The nanobody in these trials covers two helical stretches on YjbR, a protein from Actinomycetes. It is a mixed surface, where acidic side chains sit beside alanines and leucines.

Target sequence: MATWEEVVALGAELPETEESTWYRTPALKVAGKGFARLRTEAEGGLVLFCGLDEKAALLAAGDPAFFTTPHYDGHGSILVDLDRVDGQQLRELLTESWRRKAPRRLVS

Starting nanobody: QVQLQESGGGLVQAGGSLRLSCAASGSDVSDGSMGWYRQAPGKQREFVAISFTRLTVAAGSVKGRFTISRDNAKNTVYLQMNSLEPEDTAVYYCNVDIGGQKYWGQGTQVTVSA

A model of the two together, with the target as the first chain:
């Protein structure tokens, strides 16, 4: 179980990360590029970027913390239920999403 | 051109532990995914765990009991299996995916007795 405040705290450990908004919802950005977005309460879920192979594995694992919708099918993003996700796994996924959007100088 | 050799299987009592190894030869696999699948008699092969370059994923049925890790210097992936149960009995297969090319090992038998 996690909260948006915990997501922000984890993000603060990552270089050049700032809390912002994206589609009028809470977000994290690295060097101006969004890498995490909390959807509205009605929609639910935290949007994170990942590879398509990684998304497929997360969905196949049978953990209800990870889901997708028709809108996100075929996209390199996974939806995360913060009420169900393991804290260590959230850290790993958030870091990977950051890495995918961070300038190469920060990840090489 | 990649060849995979699994090892570490065997017979173990319920509650016990085993560590599986899969050594890859023929090419550097550091940029690929490496993982484990298993197949019990009469069942379909099922996903166990996979290590991408910076992310690991484990099936819900083994999460918390099995840990996947890799040593890129040795071209090897490991599966640490703790708290084994009879339901974990299966042939365990190593899988490597490099650049869209999938490679499979011949499998190693794990048998968990009550």
């Amino acid at each position: 179980m996690a909260t948006w405040e915990e997501v922000v705290a984890l993000g603060a450990e990552l270089p050049e990360t700032e809390e912002s908004t994206w589609y009028r919802t809470p977000a994290l950005k690295v060097a101006g590029k969004g890498f995490a977005r909390l959807r509205t309460e009605a929609e639910g879920g935290l949007v994170l970027f990942c590879g398509l192979d990684e998304k497929a594995a997360l969905l196949a694992a049978g953990d209800p913390a990870f889901f997708t919708t028709p809108h996100y099918d075929g996209h390199g993003s996974i939806l995360v239920d913060l009420d169900r996700v393991d804290g260590q796994q959230l850290r790993e996924l958030l870091t990977e999403s950051w890495r995918r959007k961070a300038p190469r100088r920060l990840v090489s | 051109q990649v060849q995979l050799q699994e090892s570490g299987g065997g017979l173990v009592q319920a509650g016990g532990s085993l560590r599986l190894s899969c050594a890859a030869s023929g090419s550097d696999v550091s940029d690929g995914s490496m993982g484990w699948y298993r197949q019990a008699p009469g069942k379909q092969r099922e996903f166990v765990a996979i290590s991408f370059t910076r992310l690991t994923v484990a099936a819900g049925s083994v999460k918390g009991r099995f840990t996947i890790s890799r040593d890129n210097a040795k071209n090897t992936v490991y599966l640490q299996m703790n708290s084994l149960e009879p339901e974990d009995t299966a042939v365990y297969y190593c899988n490597v995916d490099i650049g869209g090319q999938k490679y499979w090992g011949q499998g190693t038998q794990v048998t968990v007795s009550a």

Structures and binding effects all come from computation, not measurement. Numbering runs sequentially along each chain, with no antibody scheme. Each trial modifies the parent sequence, meaning the best design so far.

## Trial 1: Positions 50 and 53

As a result of I50->L + T53->G, predicted affinity rises sharply. Both changes are in CDR2. I50 only grazes the target's A57, whereas L50 packs against its E54 and A57, and G53 comes just within reach of its E96. The pose also shifts, so neither change can take sole credit. Both carry forward.

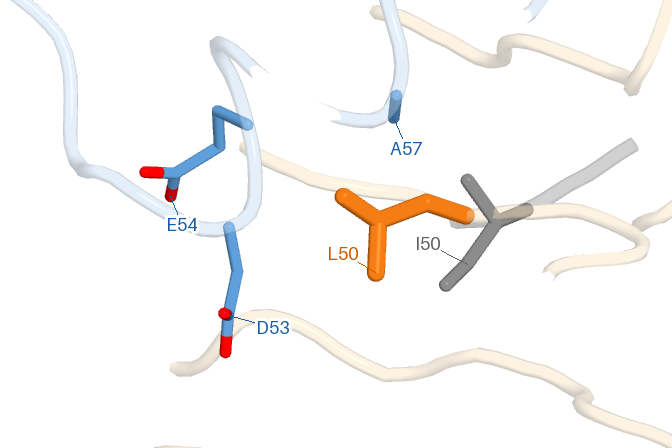
I50->L beside the target's D53, E54 and A57, with the old side chain gray, the new one orange and target residues blue. The close-ups each come from a single predicted structure, whose polar contacts are dashed; a bond that most other predictions lack is treated as absent in the text.

## Trial 2: Position 97

The predicted effect of D97->N on binding is an improvement. D97, in CDR3, holds a negative charge near the target's negative D53. Asparagine is similar in size but neutral, and it hydrogen-bonds to that aspartate, probably turning repulsion into attraction. N97 joins the parent sequence.

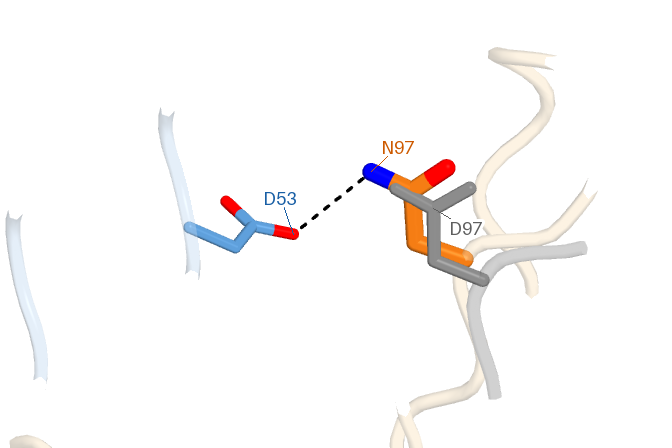
D97->N beside the target's D53.

## Trial 3: Positions 50, 53 and 102

L50->W + G53->K + K102->R seems to diminish modelled affinity greatly. W50 adds a hydrogen bond to the target's D53, and CDR3's R102 keeps lysine's salt bridge there. But K53 brings positive charge near the target's R99, and the binder's F52 loses the target's E54 and L93. Crowding and repulsion may both contribute. The changes are dropped.

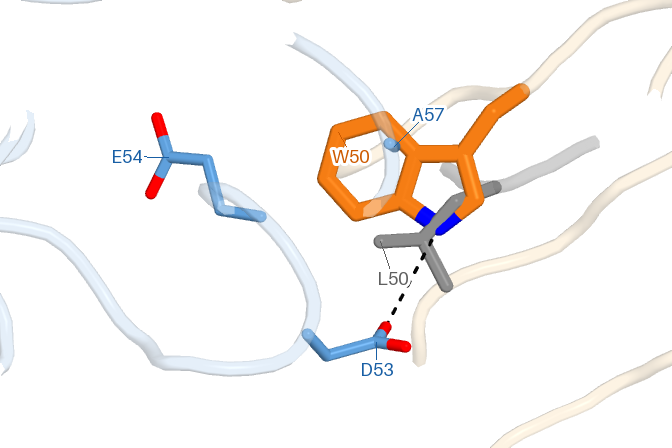
L50->W beside the target's D53, E54 and A57.

## Trial 4: Position 31

Per the model, D31->N probably does not alter affinity. This CDR1 residue trades a glancing contact with the target's R99 for one with its S108, suggesting it lies too far out to matter much. The parent sequence keeps D31.

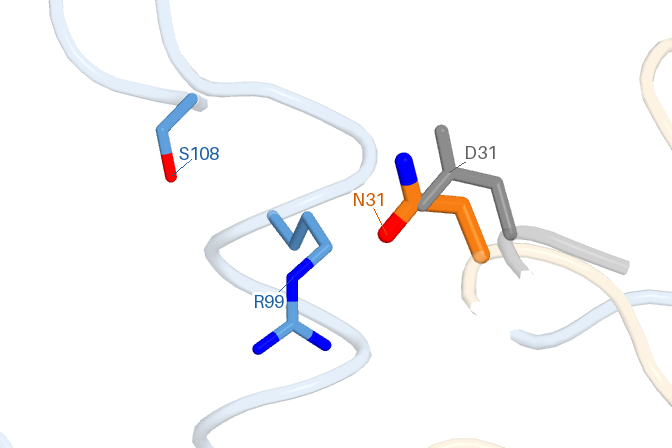
D31->N with the target's R99 and S108.

## Trial 5: Positions 33, 52 and 53

With S33->M + F52->G + G53->A, much of the predicted affinity is lost. The model cannot place this variant reliably. Glycine removes the CDR2 ring that lay against the target's E54, L58 and L93, a plausible cause, though the other changes may contribute. None is kept.

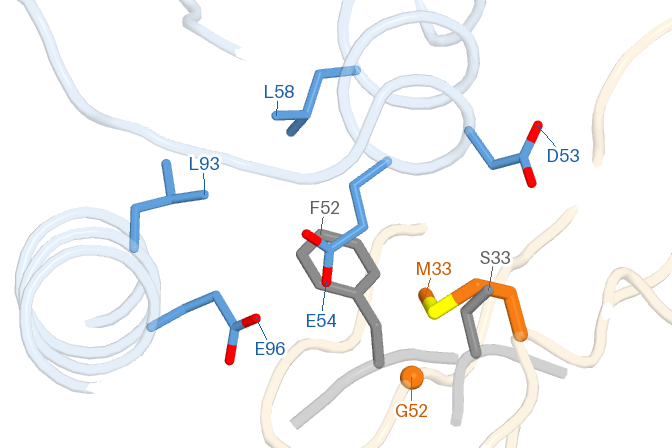
F52->G and S33->M near the target's D53, E54, L58, L93 and E96.

## Trial 6: Positions 55, 58 and 102

Judged against the parent sequence, L55->M + A58->Y + K102->S improves predicted binding. In CDR2, M55 covers the target's Q89, E92 and L93 as leucine did, and Y58, like alanine, just brushes its A61. S102 gives up a salt bridge to the target's D53, which gains a hydrogen bond from CDR1's S33 and closer packing from the binder's N97. Those gains may outweigh the loss, but no single change is isolated. All three carry forward.

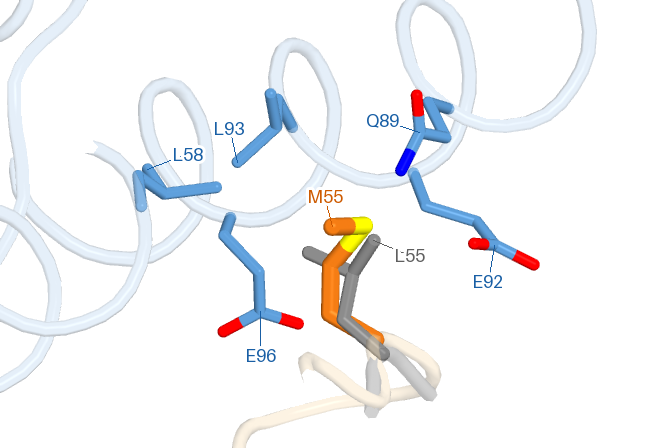
L55->M among the target's L58, Q89, E92, L93 and E96.

## Trial 7: Positions 50, 55 and 59

L50->D + M55->N + A59->F appears to weaken predicted affinity severely. No dependable binding arrangement emerges. Two hydrophobic contact residues turn polar, and D50 would put negative charge beside the target's E54, which could explain it. CDR2's A59 had only skimmed the target's A61. The parent sequence stands.

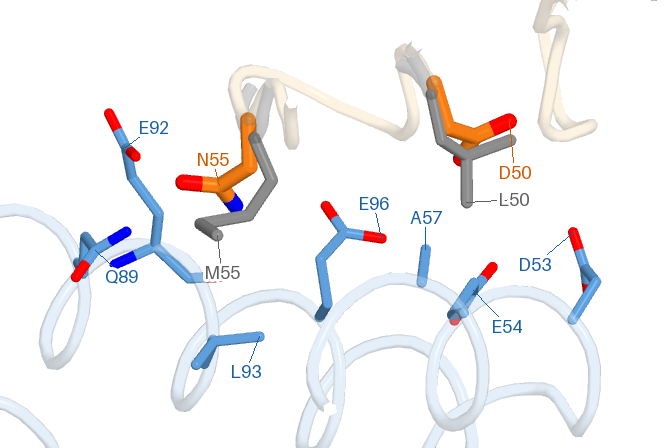
M55->N and L50->D, overlaid on the earlier pose, near the target's D53, E54, A57, Q89, E92 and L93.

## Trial 8: Positions 33, 50 and 55

According to the model, S33->Y + L50->Q + M55->L probably lowers affinity a great deal. The binder's placement becomes uncertain. Leucine has already served at 55, so suspicion falls more on bulky Y33 replacing the serine bonded to the target's D53, or polar Q50 facing its A57. The variant is set aside.

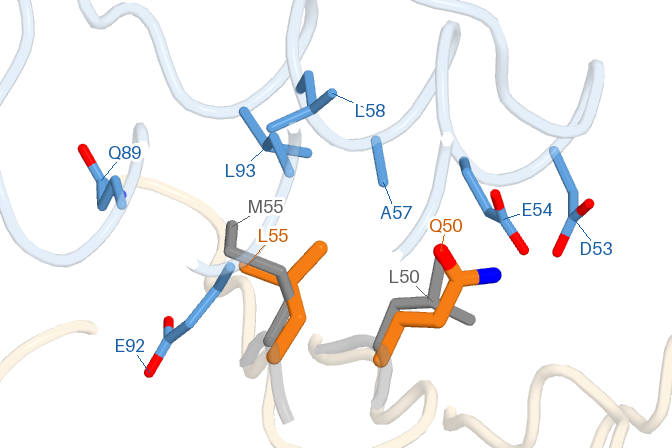
M55->L and L50->Q, overlaid on the earlier pose, near the target's D53, E54, A57, Q89, E92 and L93.

## Trial 9: Position 50

As a result of L50->Y, predicted affinity falls. Tyrosine keeps leucine's contacts with the target's E54 and A57 and reaches its D53 too. However, the binder's S33 loses its hydrogen bond to that aspartate, and its V57 leaves the target's A57. The larger ring seems to unsettle its neighbours, and L50 stays.

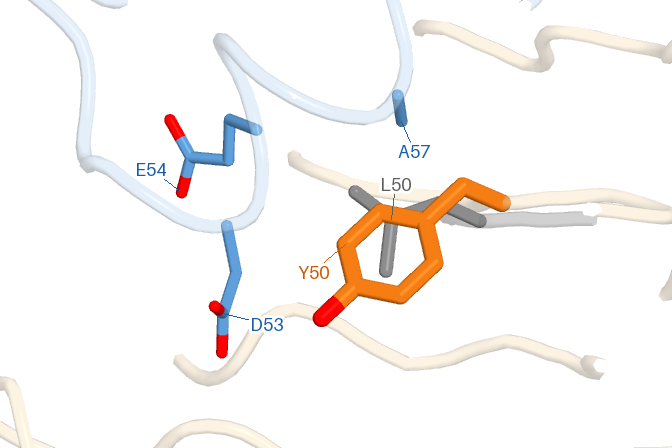
L50->Y beside the target's D53, E54 and A57.

## Trial 10: Positions 55 and 57

The computed effect of M55->L + V57->S is a large reduction in binding. The model settles on no trustworthy pose. CDR2's V57 had rested on the target's A57 and L58, a nonpolar patch that a small, polar serine would cover poorly. That is the likelier cause, since earlier parents carried L55. Neither change is kept.

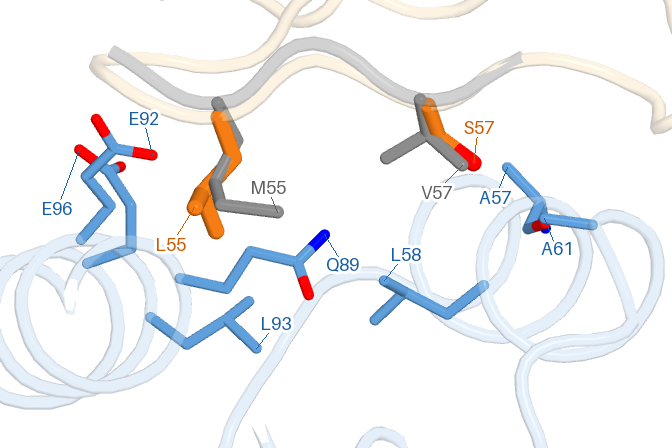
M55->L and V57->S, overlaid on the earlier pose, near the target's A57, L58, Q89, E92 and L93.

## Trial 11: Positions 53 and 57

G53->I + V57->P seems to diminish modelled affinity. I53 adds packing on the target's E92, L93 and E96, and the binder's R54 gains a salt bridge to that E92. Yet P57 loses the target's L58, and the binder's S33 and N97 both stop hydrogen-bonding to the target's D53. The gains apparently fall short, and the parent sequence remains.

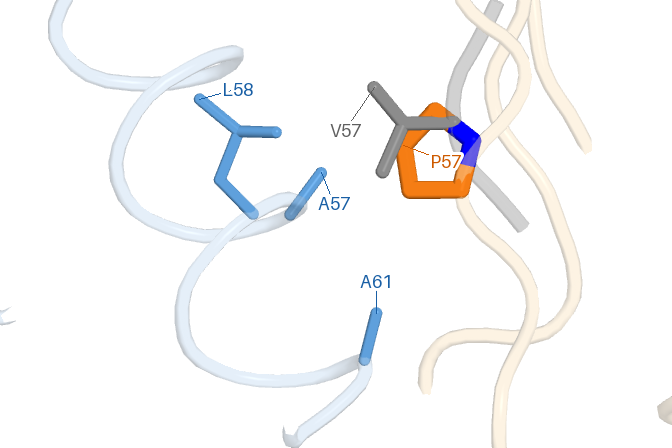
V57->P beside the target's A57, L58 and A61.

## Trial 12: Position 55

Per the model, M55->P probably lowers affinity. Proline still touches the target's E92 and L93 and picks up its E96, but loses its Q89. Shorter reach or a more constrained backbone could be responsible. M55 is retained.

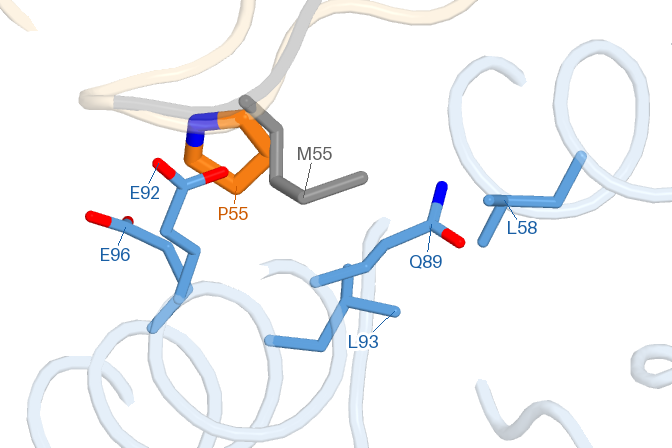
M55->P among the target's L58, Q89, E92, L93 and E96.

## Trial 13: Positions 53 and 58

With G53->Y + Y58->F, some predicted affinity is lost. F58 stays at the fringe, by the target's A61. Y53 hydrogen-bonds to the backbone of the target's G51 and packs on its E54, L93 and E96. Meanwhile the binder's F52, V57 and S33 lose the target's L93, L58 and D53, respectively, so the new ring may displace more useful contacts. Both changes are discarded.

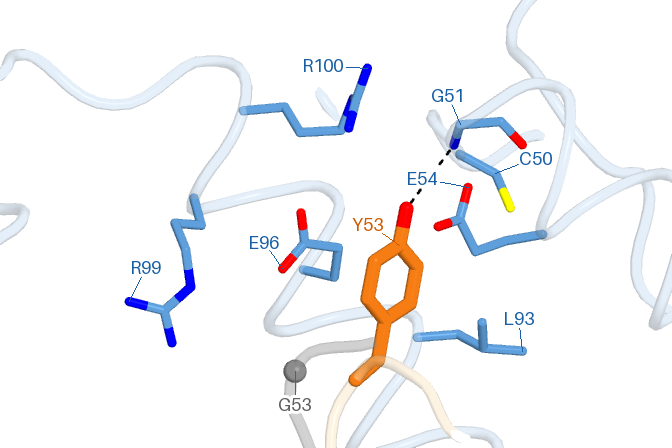
G53->Y among the target's G51, E54, L93 and E96.

## Trial 14: Positions 33 and 55

Relative to the parent sequence, S33->R + M55->V greatly reduces predicted binding. R33 forms salt bridges with the target's D53 and E54, but the binder's N97 loses its hold on that aspartate. The shorter V55 also misses the target's Q89. Either loss could matter, and the parent sequence is unchanged.

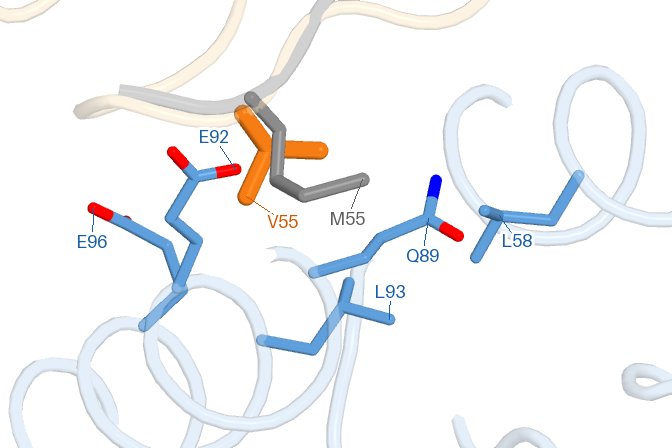
M55->V among the target's L58, Q89, E92, L93 and E96.

## Trial 15: Positions 52 and 53

F52->V + G53->V looks to diminish computed affinity sharply. The model finds no convincing fit. V52 is probably too short to span the target's E54 and L93 as phenylalanine does, and V53 may restrict the loop. The pair is not adopted.

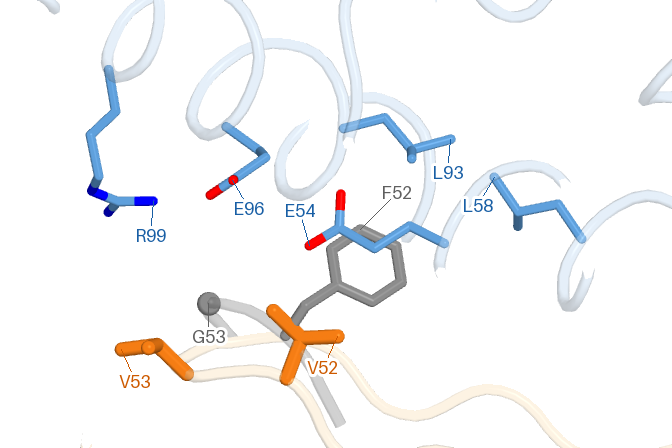
F52->V and G53->V near the target's E54, L58, L93, E96 and R99.

## Trial 16: Positions 53, 57 and 58

In the model, G53->D + V57->I + Y58->F probably lowers affinity by a wide margin. I57 and F58 preserve their predecessors' contacts. The binder's new D53 pairs with the target's R99 but sits near its like-charged E96. The binder's F52, R54 and N97 also lose interactions, perhaps because the loop adjusts to that charge. Nothing carries forward.

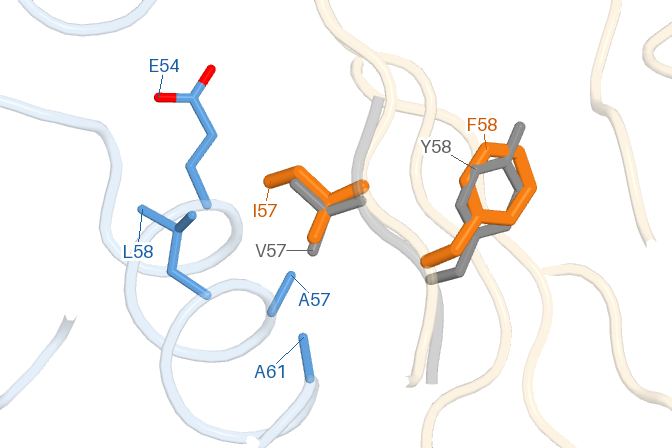
V57->I and Y58->F beside the target's E54, A57, L58 and A61.

## Trial 17: Positions 50 and 52

As a result of L50->I + F52->M, predicted affinity drops steeply. I50 keeps leucine's contacts, but M52 abandons the target's E54 and L93 and only brushes its E92. The binder's V57 loses its packing, and its S33 switches from the target's D53 to E54. The missing ring is a likely cause, though untested alone. The parent sequence holds.

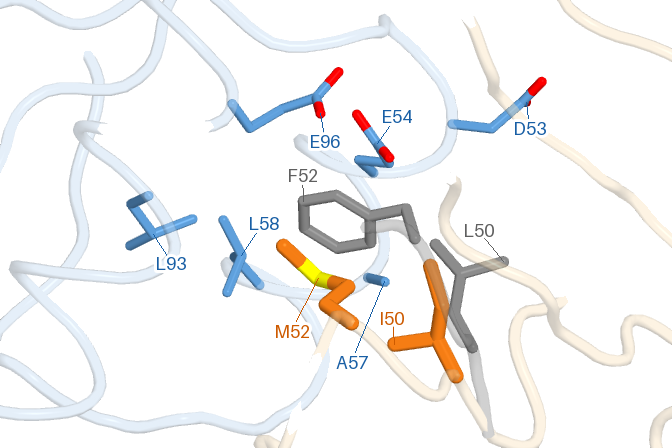
F52->M and L50->I near the target's D53, E54, A57, L58, L93 and E96.

## What the target wants

The best design comes from trial 6 and combines I50->L + T53->G + L55->M + A58->Y + D97->N + K102->S. Its interface is modelled with confidence, and its predicted binding is far better than the starting nanobody's.

Final sequence: QVQLQESGGGLVQAGGSLRLSCAASGSDVSDGSMGWYRQAPGKQREFVALSFGRMTVYAGSVKGRFTISRDNAKNTVYLQMNSLEPEDTAVYYCNVNIGGQSYWGQGTQVTVSA

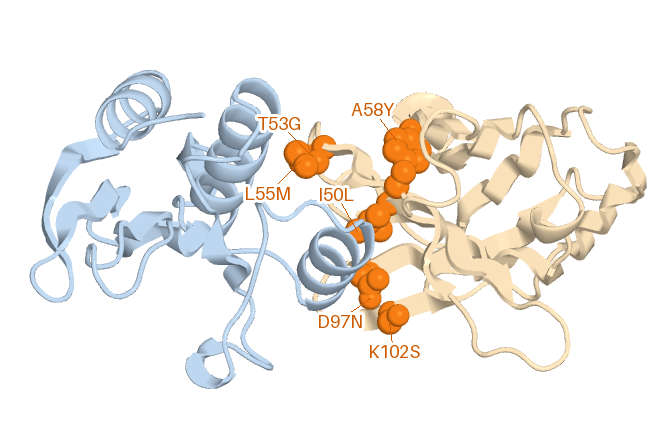
The final complex, with the target pale blue, the binder pale orange and side chains that differ from the start as orange spheres.

The predictions favor a hydrophobic face built mainly from CDR2. That means leucine at binder position 50 against the target's E54 and A57, phenylalanine at 52 spanning its E54 and L93, methionine or leucine at 55 reaching its Q89, E92 and L93, and valine at 57 on its A57 and L58. The binder's R54 adds packing on the target's E92, and framework F47 on its A57 and A60.

For the target's D53, they favor small, neutral hydrogen-bond partners, here the binder's S33 and N97. Glycine is preferred at binder position 53, although its replacements were always tried alongside other changes.

The predictions argue against an acid at binder position 97, a large ring at 50, proline at 55 and, less directly, polar replacements in the hydrophobic face. They also give little reason to add salt bridges or bulk that cost existing contacts.